Interviewer: The target is the protein with UniProt accession O27280, possibly one domain of it: MDSMNVPEVLEIKRIVEESESVKTFIFSWDFRREVRPGQFVMVWDFRDEKPMSVSLIDPVRSEIGISIRRVGEFTDRVHGLSEGDLLGIRGPYGRGFELMGRDILLVGGGIGMAPLAALADEATARGMRVDALVAARTADELLFLDRLEAAGVNISTCTDDGSCGFKGFAHERLLTLEENHDMAAVCGPEPMMFQVMRILDERDVPAQLSLERYMKCAVGICGQCCLDDTGFRVCAEGPVFWSQELSRVREFGRYRRDPAGRRVPW

The starting antibody Fv, numbered sequentially along each chain, is: VH: EVQLLESGGVLVQPGGSLRLSCAASGFTFSSYGMTWVRQAPGKGLEWVSGISGRGGSTYFADSVKGRFTISRDNSKNTLYLQMNSLKGEDTAVYYCARKWDYSGYFDYWGQGTLVTVSS VL: DIQMTQSPSSLSASVGDSITITCRASQSISSYLNWYQQKPGKAPNLLIYAASSLQSGVPSRFSGSGSGTDFTLTIRTLQPEDFATYYCQQSDSTPLTFGPGTVVDFR

Structure prediction before any mutation:
């Protein structure tokens, strides 16, 4: 039986406070269920189930980490848990990032740094040069800086309010950075990703972007995670897409859909 | 400071060819898409062509597609527009401009070079 | 192709007036709408990008608003240097297209 489709109840082994609003929950994991950076899991708190990005993949310690931002009732409940408490986890699901070449650029906004931190670990383990642009609204929301530095990643920062690094948006800072990357990986608020994608396309840098959509089944059956224009299912054909795949999607960067399927502006 | 200087505009006969140049300075040229915008005497602005920062993607207005080509030499910080099969309606001041990719707005412009197509 | 229209095509105004120029797209362009000022014999200058964001160095008497298909440029307390032609331009999709322009003349 494929255990990916049934939640496994796991004990929270360790909790790391990444910021005031973000915690990483660490679990023991049997790596016969392979996990790749950019894949997601469904986290079940015995009431509701939400997709969360894997931020730590450590086969040596047999551990995974899942970083969760407090944004509503579900995430408030999970943030109230302690080490030893239980969560249900099913997955992993989706297409992860593919590494190519020798030099990679990571562009992460807010919690979008979570899957990119996992990718940075894999890229550095392969001997790649890793540059990361880490963006947030304020300095207190910049995630994973110490971890990235310890991994040997070359970090640039930007904050909307200028409290750390470049004052401004990620795409504005990107225009001042070197262009000599073999690929880029991008994750964060969709308007940011759209602007970054356009710059990377102008530079002819191959880019992979991780999207977030409403999910129910996570295995491609229900269609709730579909993108307009193409019918791509984020849970099956994504969440990681190449920029060329997304260039055909008019929805991307322009609007989103609520759980009832109505268009709402970003 | 960002500077863009166009050159090469002259009088040409219909059916002729001409290459325009735009010399760029004061910024990392290869980081920006570039564009050509033209303005016929007494008329409005018309977008003509654009090119990505490394030259991998090029774009053209329908009125010039197949007749014009756009290129750049990033080692010389120079943008080019090759214009073939010129027509009277191509008579205009040609501006080069730096493109901000997301919004497609043109934040810095050259002063323009006049191309006249007349028999 | 996205067609852009502007209204009025021209207007006369005095120093100190407040004026409004409208721009309409033939289909939704979200907020991907930019405004330029051009004085005779000079290159255009960017005023506003993304419908409402003021370019660096542009006086605060200029403002932009709108989304979708209808957009407005407002100039409050018109100054002598503001007599010029104003163009809107959509940047939602190629081919990029300009409006026909609005001439603002001194009365």
């Amino acid at each position: 039986m494929d255990s990916m489709n049934v939640p496994e109840v796991l004990e929270i082994k360790r909790i790391v406070e990444e910021s005031e609003s973000v915690k990483t929950f660490i679990f023991s994991w049997d790596f016969r269920r392979e996990v790749r950076p950019g894949q997601f899991v469904m986290v079940w708190d015995f009431r509701d189930e939400k997709p969360m990005s894997v931020s730590l993949i450590d086969p040596v310690r047999s551990e995974i980490g899942i970083s969760i931002r407090r944004v509503g009732e579900f995430t408030d409940r999970v943030h109230g848990l302690s080490e030893g408490d239980l969560l249900g986890i099913r997955g992993p699901y989706g297409r992860g990032f593919e590494l190519m070449g020798r030099d990679i650029l990571l562009v992460g906004g807010g919690i979008g740094m979570a899957p990119l931190a996992a990718l940075a670990d894999e890229a550095t383990a392969r001997g790649m040069r890793v540059d990361a642009l880490v963006a947030a609204r304020t300095a207190d929301e910049l995630l994973f800086l110490d971890r990235l530095e310890a991994a040997g990643v070359n970090i640039s920062t930007c904050t909307d309010d200028g409290s750390c690094g470049f004052k401004g948006f990620a795409h504005e800072r990107l225009l001042t950075l070197e262009e000599n990357h073999d690929m880029a990986a991008v994750c964060g608020p969709e308007p940011m990703m759209f602007q970054v994608m356009r710059i990377l396309d102008e530079r002819d840098v191959p880019a992979q972007l991780s999207l977030e959509r409403y999910m129910k089944c996570a295995v491609g059956i229900c269609g709730q995670c579909c993108l307009d224009d193409t019918g791509f299912r984020v849970c099956a054909e994504g969440p990681v897409f190449w920029s060329q795949e997304l260039s055909r999607v008019r929805e991307f960067g322009r609007y989103r859909r609520d759980p009832a399927g109505r268009r709402v502006p970003w | 400071e960002v500077q863009l200087l166009e050159s090469g505009g002259v009088l040409v006969q219909p059916g002729g060819s001409l290459r325009l140049s735009c010399a760029a300075s004061g910024f990392t040229f290869s980081s920006y898409g570039m564009t050509w915008v033209r303005q016929a005497p007494g008329k409005g602005l018309e977008w003509v062509s654009g090119i990505s920062g490394r030259g991998g993607s090029t774009y053209f207005a329908d009125s010039v597609k197949g007749r014009f080509t756009i290129s750049r030499d990033n080692s010389k910080n120079t943008l080019y527009l090759q214009m073939n099969s010129l027509k009277g309606e191509d008579t205009a001041v040609y501006y080069c401009a730096r493109k901000w990719d997301y919004s497609g707005y043109f934040d810095y412009w050259g002063q323009g070079t006049l191309v006249t197509v007349s028999s | 192709d996205i067609q852009m229209t502007q209204s009025p095509s021209s207007l006369s105004a005095s120093v100190g007036d407040s004026i409004t120029i409208t721009c309409r797209a033939s289909q939704s362009i979200s907020s991907y709408l930019n405004w330029y000022q051009q004085k005779p014999g000079k290159a255009p200058n960017l005023l506003i990008y993304a419908a409402s964001s003021l370019q660096s160095g542009v006086p605060s008497r200029f403002s932009g608003s709108g989304s979708g298909t209808d957009f407005t440029l407002t100039i409050r307390t018109l100054q002598p240097e503001d007599f010029a032609t104003y163009y809107c331009q959509q940047s939602d999709s190629t081919p990029l297209t300009f409006g026909p322009g609005t001439v603002v003349d001194f009365r």

Designer: All structures and binding outcomes here are predictions, with no measurements behind them.

Interviewer: What happens with VH G53S, T58I and Y108P?

Designer: The start has no reliable placement on the target, so the old contacts are unknown. The variant comes out ahead in the prediction and becomes the working design. Its placement is also uncertain, leaving the gain unexplained.

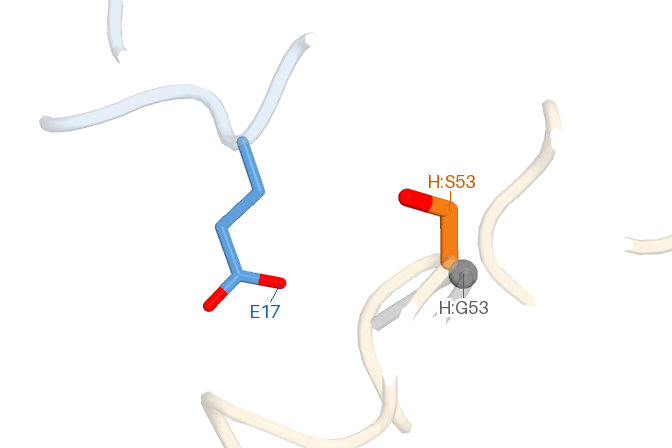
VH G53S is shown near target E17, with the old binder overlaid on the new pose, the old side chain gray, the new orange and the target blue. Only one of the repeated predictions is pictured each time, with dashes for its possible hydrogen bonds; the text counts only contacts that most of the models share.

Interviewer: How about VH S30R and R54Y with VL Y32H?

Designer: None of these loop residues has a known partner yet. The prediction puts the variant behind the working design, with no dependable pose to suggest why.

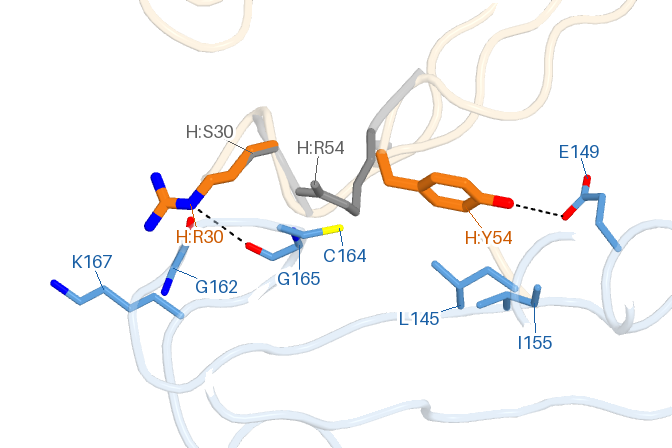
VH R54Y and S30R appear in an overlay on the new pose, with target residues including L145, E149 and K167.

Interviewer: And VH S31T with VL L96R?

Designer: The old contacts, in CDR-H1 and CDR-L3, are again unknown. This pair also comes out behind. With the pose unresolved, I cannot blame either the added methyl group or the new charge.

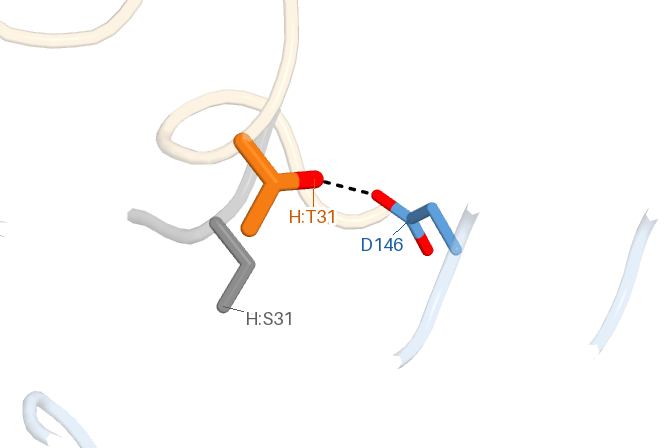
VH S31T is shown with target D146.

Interviewer: What about arginines in CDR-H1 and CDR-H2, through VH S30R and S57R?

Designer: Neither serine has contacts I can trust. The variant falls behind in the prediction, and the added positive charge brings no settled pose.

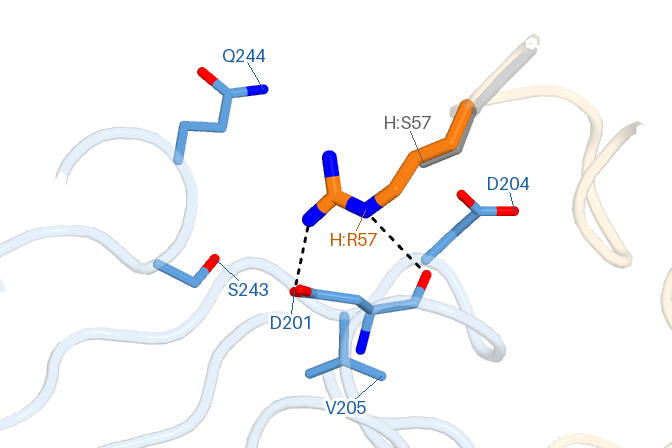
VH S57R is overlaid on the new pose, with target residues including D201, D204 and Q244.

Interviewer: What does VH D101Q do alone?

Designer: It neutralizes a CDR-H3 aspartate whose partners are unclear. It comes out ahead and joins the working design. There is now a credible pose, with VH Q101 resting against target V16. Target E17 and D146 are nearby, so removing a negative charge probably eases repulsion.

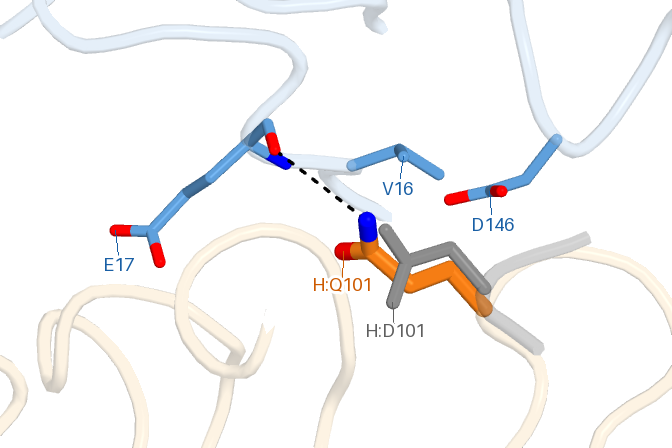
VH D101Q is shown with target V16, E17 and D146.

Interviewer: And VH Y105H, in the same loop?

Designer: That tyrosine makes no consistent contact with the target. Histidine leaves the design behind in the prediction, and the pose becomes uncertain. The tyrosine may support the loop's shape, but target contacts do not explain the loss.

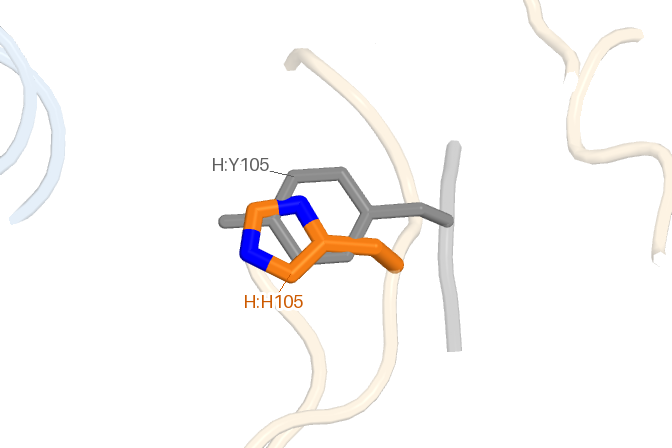
VH Y105H is shown with no target residue close enough to draw.

Interviewer: Suppose VH R54S and S57R come with VL L96R?

Designer: VH R54 lies against target E17 and S19, and its backbone hydrogen-bonds to E17. The other two have no stable partners. This variant lands far behind and loses the defined pose. Lost packing or the bulky new arginines could be responsible.

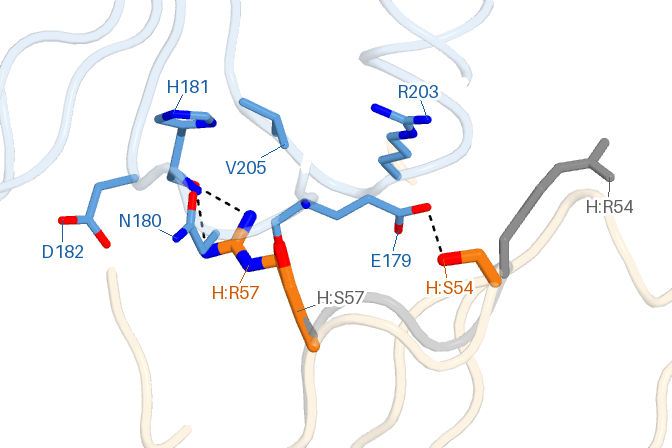
VH S57R and R54S are overlaid on the new pose, with target residues including E179, D182 and R203.

Interviewer: What if VH R54S is paired with VH S103E?

Designer: VH R54 has those same contacts, while VH S103 in CDR-H3 only grazes target R61. The prediction places the pair far behind. No reliable pose remains, perhaps because this interface depends on the arginine's packing, though neither swap is isolated.

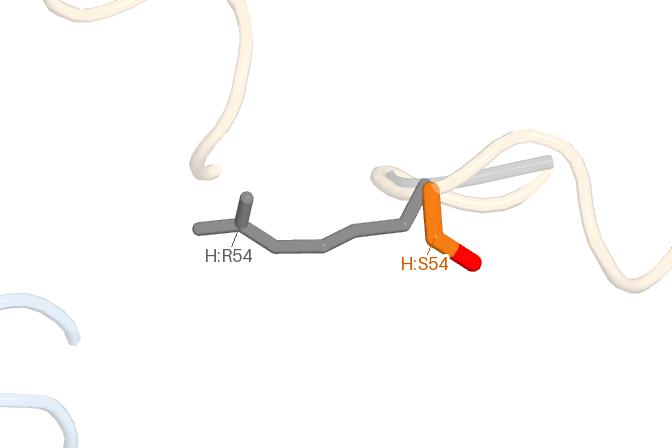
VH R54S is overlaid on the new pose, with no target residue close enough to draw.

Interviewer: How do VH G56S, S57T and W100D fare?

Designer: Beforehand, the VH G56 backbone hydrogen-bonds to target E17, VH S57 has no lasting contact, and VH W100 leans on target D146. The variant comes out far ahead in the prediction, and all three swaps carry forward.

VH S56 now hydrogen-bonds to target E17, VH T57 brushes target E83, and VH D100 has no regular partner. Elsewhere, the VH Y102 backbone gains a hydrogen bond to target R14, and VH S103 gains one to target R61. A serine hydroxyl suits a carboxylate, and removing the tryptophan may let CDR-H3 settle differently, but the credit belongs to the group.

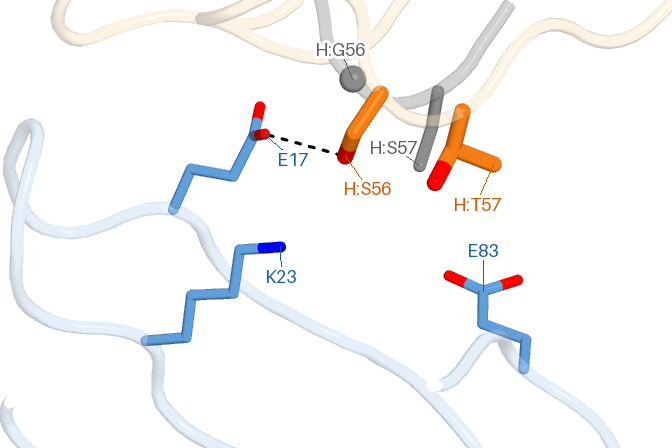
VH G56S and S57T are shown with target E17, K23 and E83.

Interviewer: From there, what about VH T57R with VL L96R?

Designer: The threonine has only that light touch on target E83, and the leucine has no persistent contact. The pair falls far behind, with no trustworthy placement. Arginine may crowd either position, but neither swap ever appears alone.

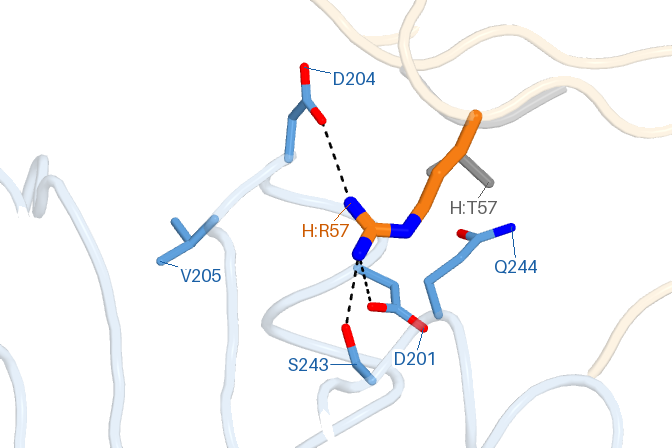
VH T57R is overlaid on the new pose, with target residues including D201, D204 and V205.

Interviewer: And VH S52K by itself?

Designer: This CDR-H2 serine hydrogen-bonds to target E17. Lysine comes out far behind in the prediction. The antibody takes a different pose, where VH K52 forms a salt bridge with target D201 and touches D204. Although its charge complements target E17, lysine is probably too long for the serine's place.

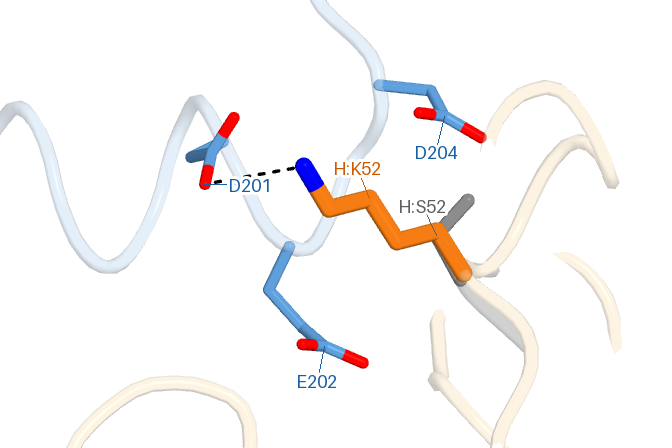
VH S52K is overlaid on the new pose, with target D201, E202 and D204.

Interviewer: What do VH R54S and S103E do in the current working design?

Designer: Here VH R54 lies along target E17, S19 and E20, with its backbone bonded to E17, and VH S103 hydrogen-bonds to target R61. This time the pair comes out ahead and is kept.

VH S54 retains the backbone bond and adds a side-chain hydrogen bond to target E17, while VH E103 forms a salt bridge with target R61. VH Q101 gains packing against target E17. In exchange, VH S53 loses its bond to the target E17 backbone, and VH Y102 its backbone bond to target R14. The same pair was far behind earlier, so the intervening swaps at VH 56, 57 and 100 probably position the loops to use it.

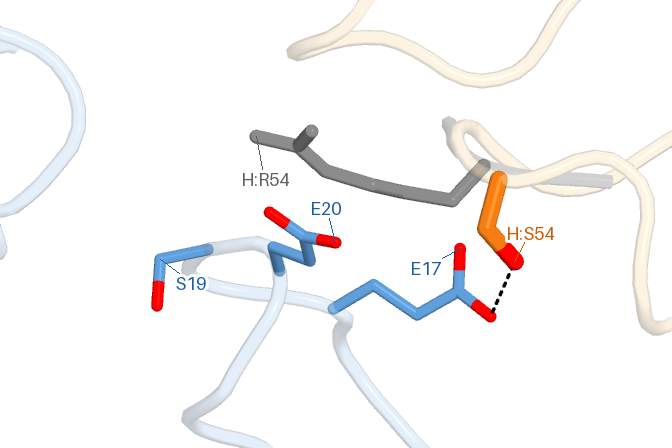
VH R54S is shown with target E17, S19 and E20.

Interviewer: What comes of VH S52Y with E103D?

Designer: The serine hydrogen-bonds to target E17, and the glutamate pairs with target R61. In the prediction, the variant comes out behind. VH D103 keeps the salt bridge, while VH Y52 presses against target I15 and E17 and hydrogen-bonds to E83.

Among other shifts, the hydrogen bond to target R14 passes from VL Y32 to the VL S91 backbone, VH Y102 trades packing on target E18 for L56, and VH K99 approaches the similarly charged target R14. The large ring may displace the interface, though the shorter acid could contribute.

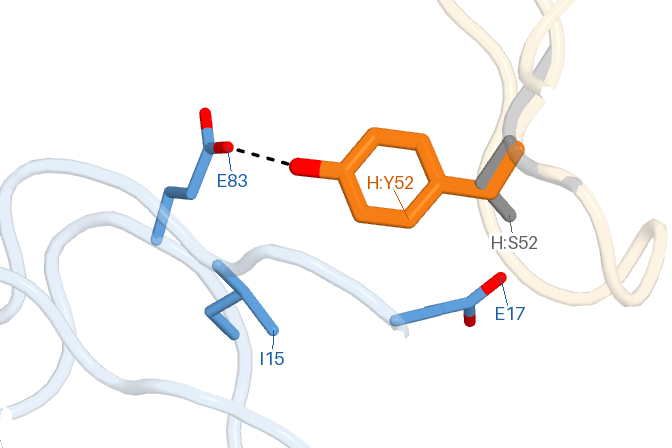
VH S52Y is shown with target I15, E17 and E83.

Interviewer: And VH S54H with VL S30Q?

Designer: VH S54 bonds to target E17 through backbone and side chain, and VL S30 in CDR-L1 sits against target R61. The variant comes out about level, so the working design stays.

VH H54 keeps the backbone bond but trades the hydroxyl bond for packing along target E17, S19 and E20. VL Q30 adds hydrogen bonds to target K13 and the R61 backbone. Other bonds around target E17 rearrange, and VH Y32 loses its bond to target D146. Gains and losses plausibly cancel.

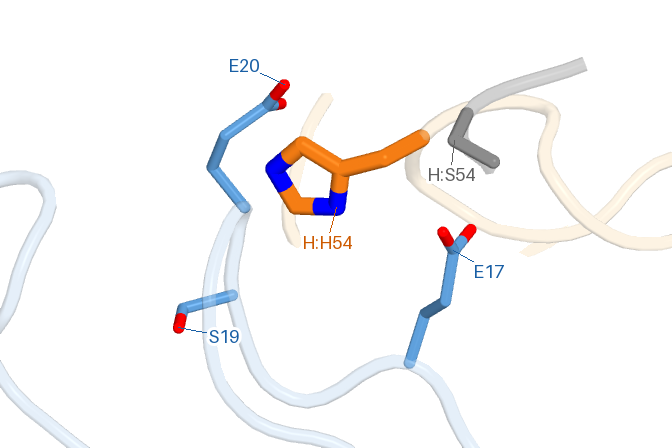
VH S54H is shown with target E17, S19 and E20.

Interviewer: Which design is best overall?

Designer: The one carrying VH G53S, R54S, G56S, S57T, T58I, W100D, D101Q, S103E and Y108P, with VL unchanged. It has a confidently modelled interface and comes out far ahead of the start in the prediction: VH: EVQLLESGGVLVQPGGSLRLSCAASGFTFSSYGMTWVRQAPGKGLEWVSGISSSGSTIYFADSVKGRFTISRDNSKNTLYLQMNSLKGEDTAVYYCARKDQYEGYFDPWGQGTLVTVSS VL: DIQMTQSPSSLSASVGDSITITCRASQSISSYLNWYQQKPGKAPNLLIYAASSLQSGVPSRFSGSGSGTDFTLTIRTLQPEDFATYYCQQSDSTPLTFGPGTVVDFR

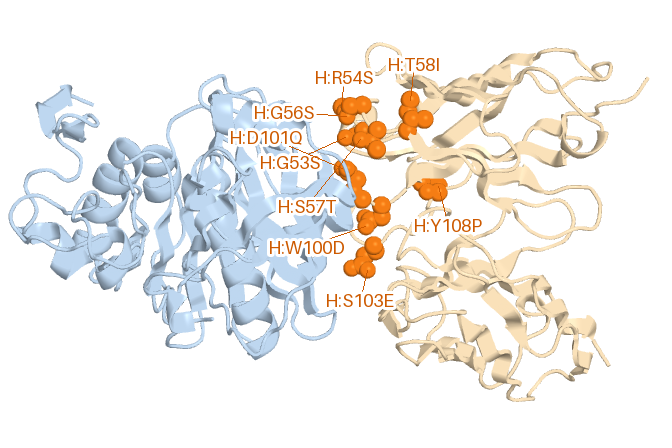
The whole complex shows the target in pale blue and the binder in pale orange, with side chains that differ from the start as orange spheres.

Interviewer: What does this target want from a binder?

Designer: The predictions favor small hydrogen-bond donors around target E17, supplied by serines at VH 52, 53, 54 and 56, although histidine at VH 54 is tolerated alongside VL S30Q. In CDR-H3, they favor neutral glutamine over aspartate at VH 101, against target V16 and E17. An acid at VH 103 suits target R61, but comes out ahead only with the other loop swaps present.

Unchanged tyrosines supply further hydrogen bonds: VH Y102 to target E18 and R147, VH Y32 to target D146, VH Y59 to target E83, and VL Y32 to target R14 and E63. VH Y102 also covers target V16 and I26, and VL D92 forms a salt bridge with target K13.

The predictions argue for keeping VH Y105 and avoiding long or bulky side chains at VH 52. They also discourage arginine at VH 30, VH 57 and VL 96, though that evidence comes only from combined swaps.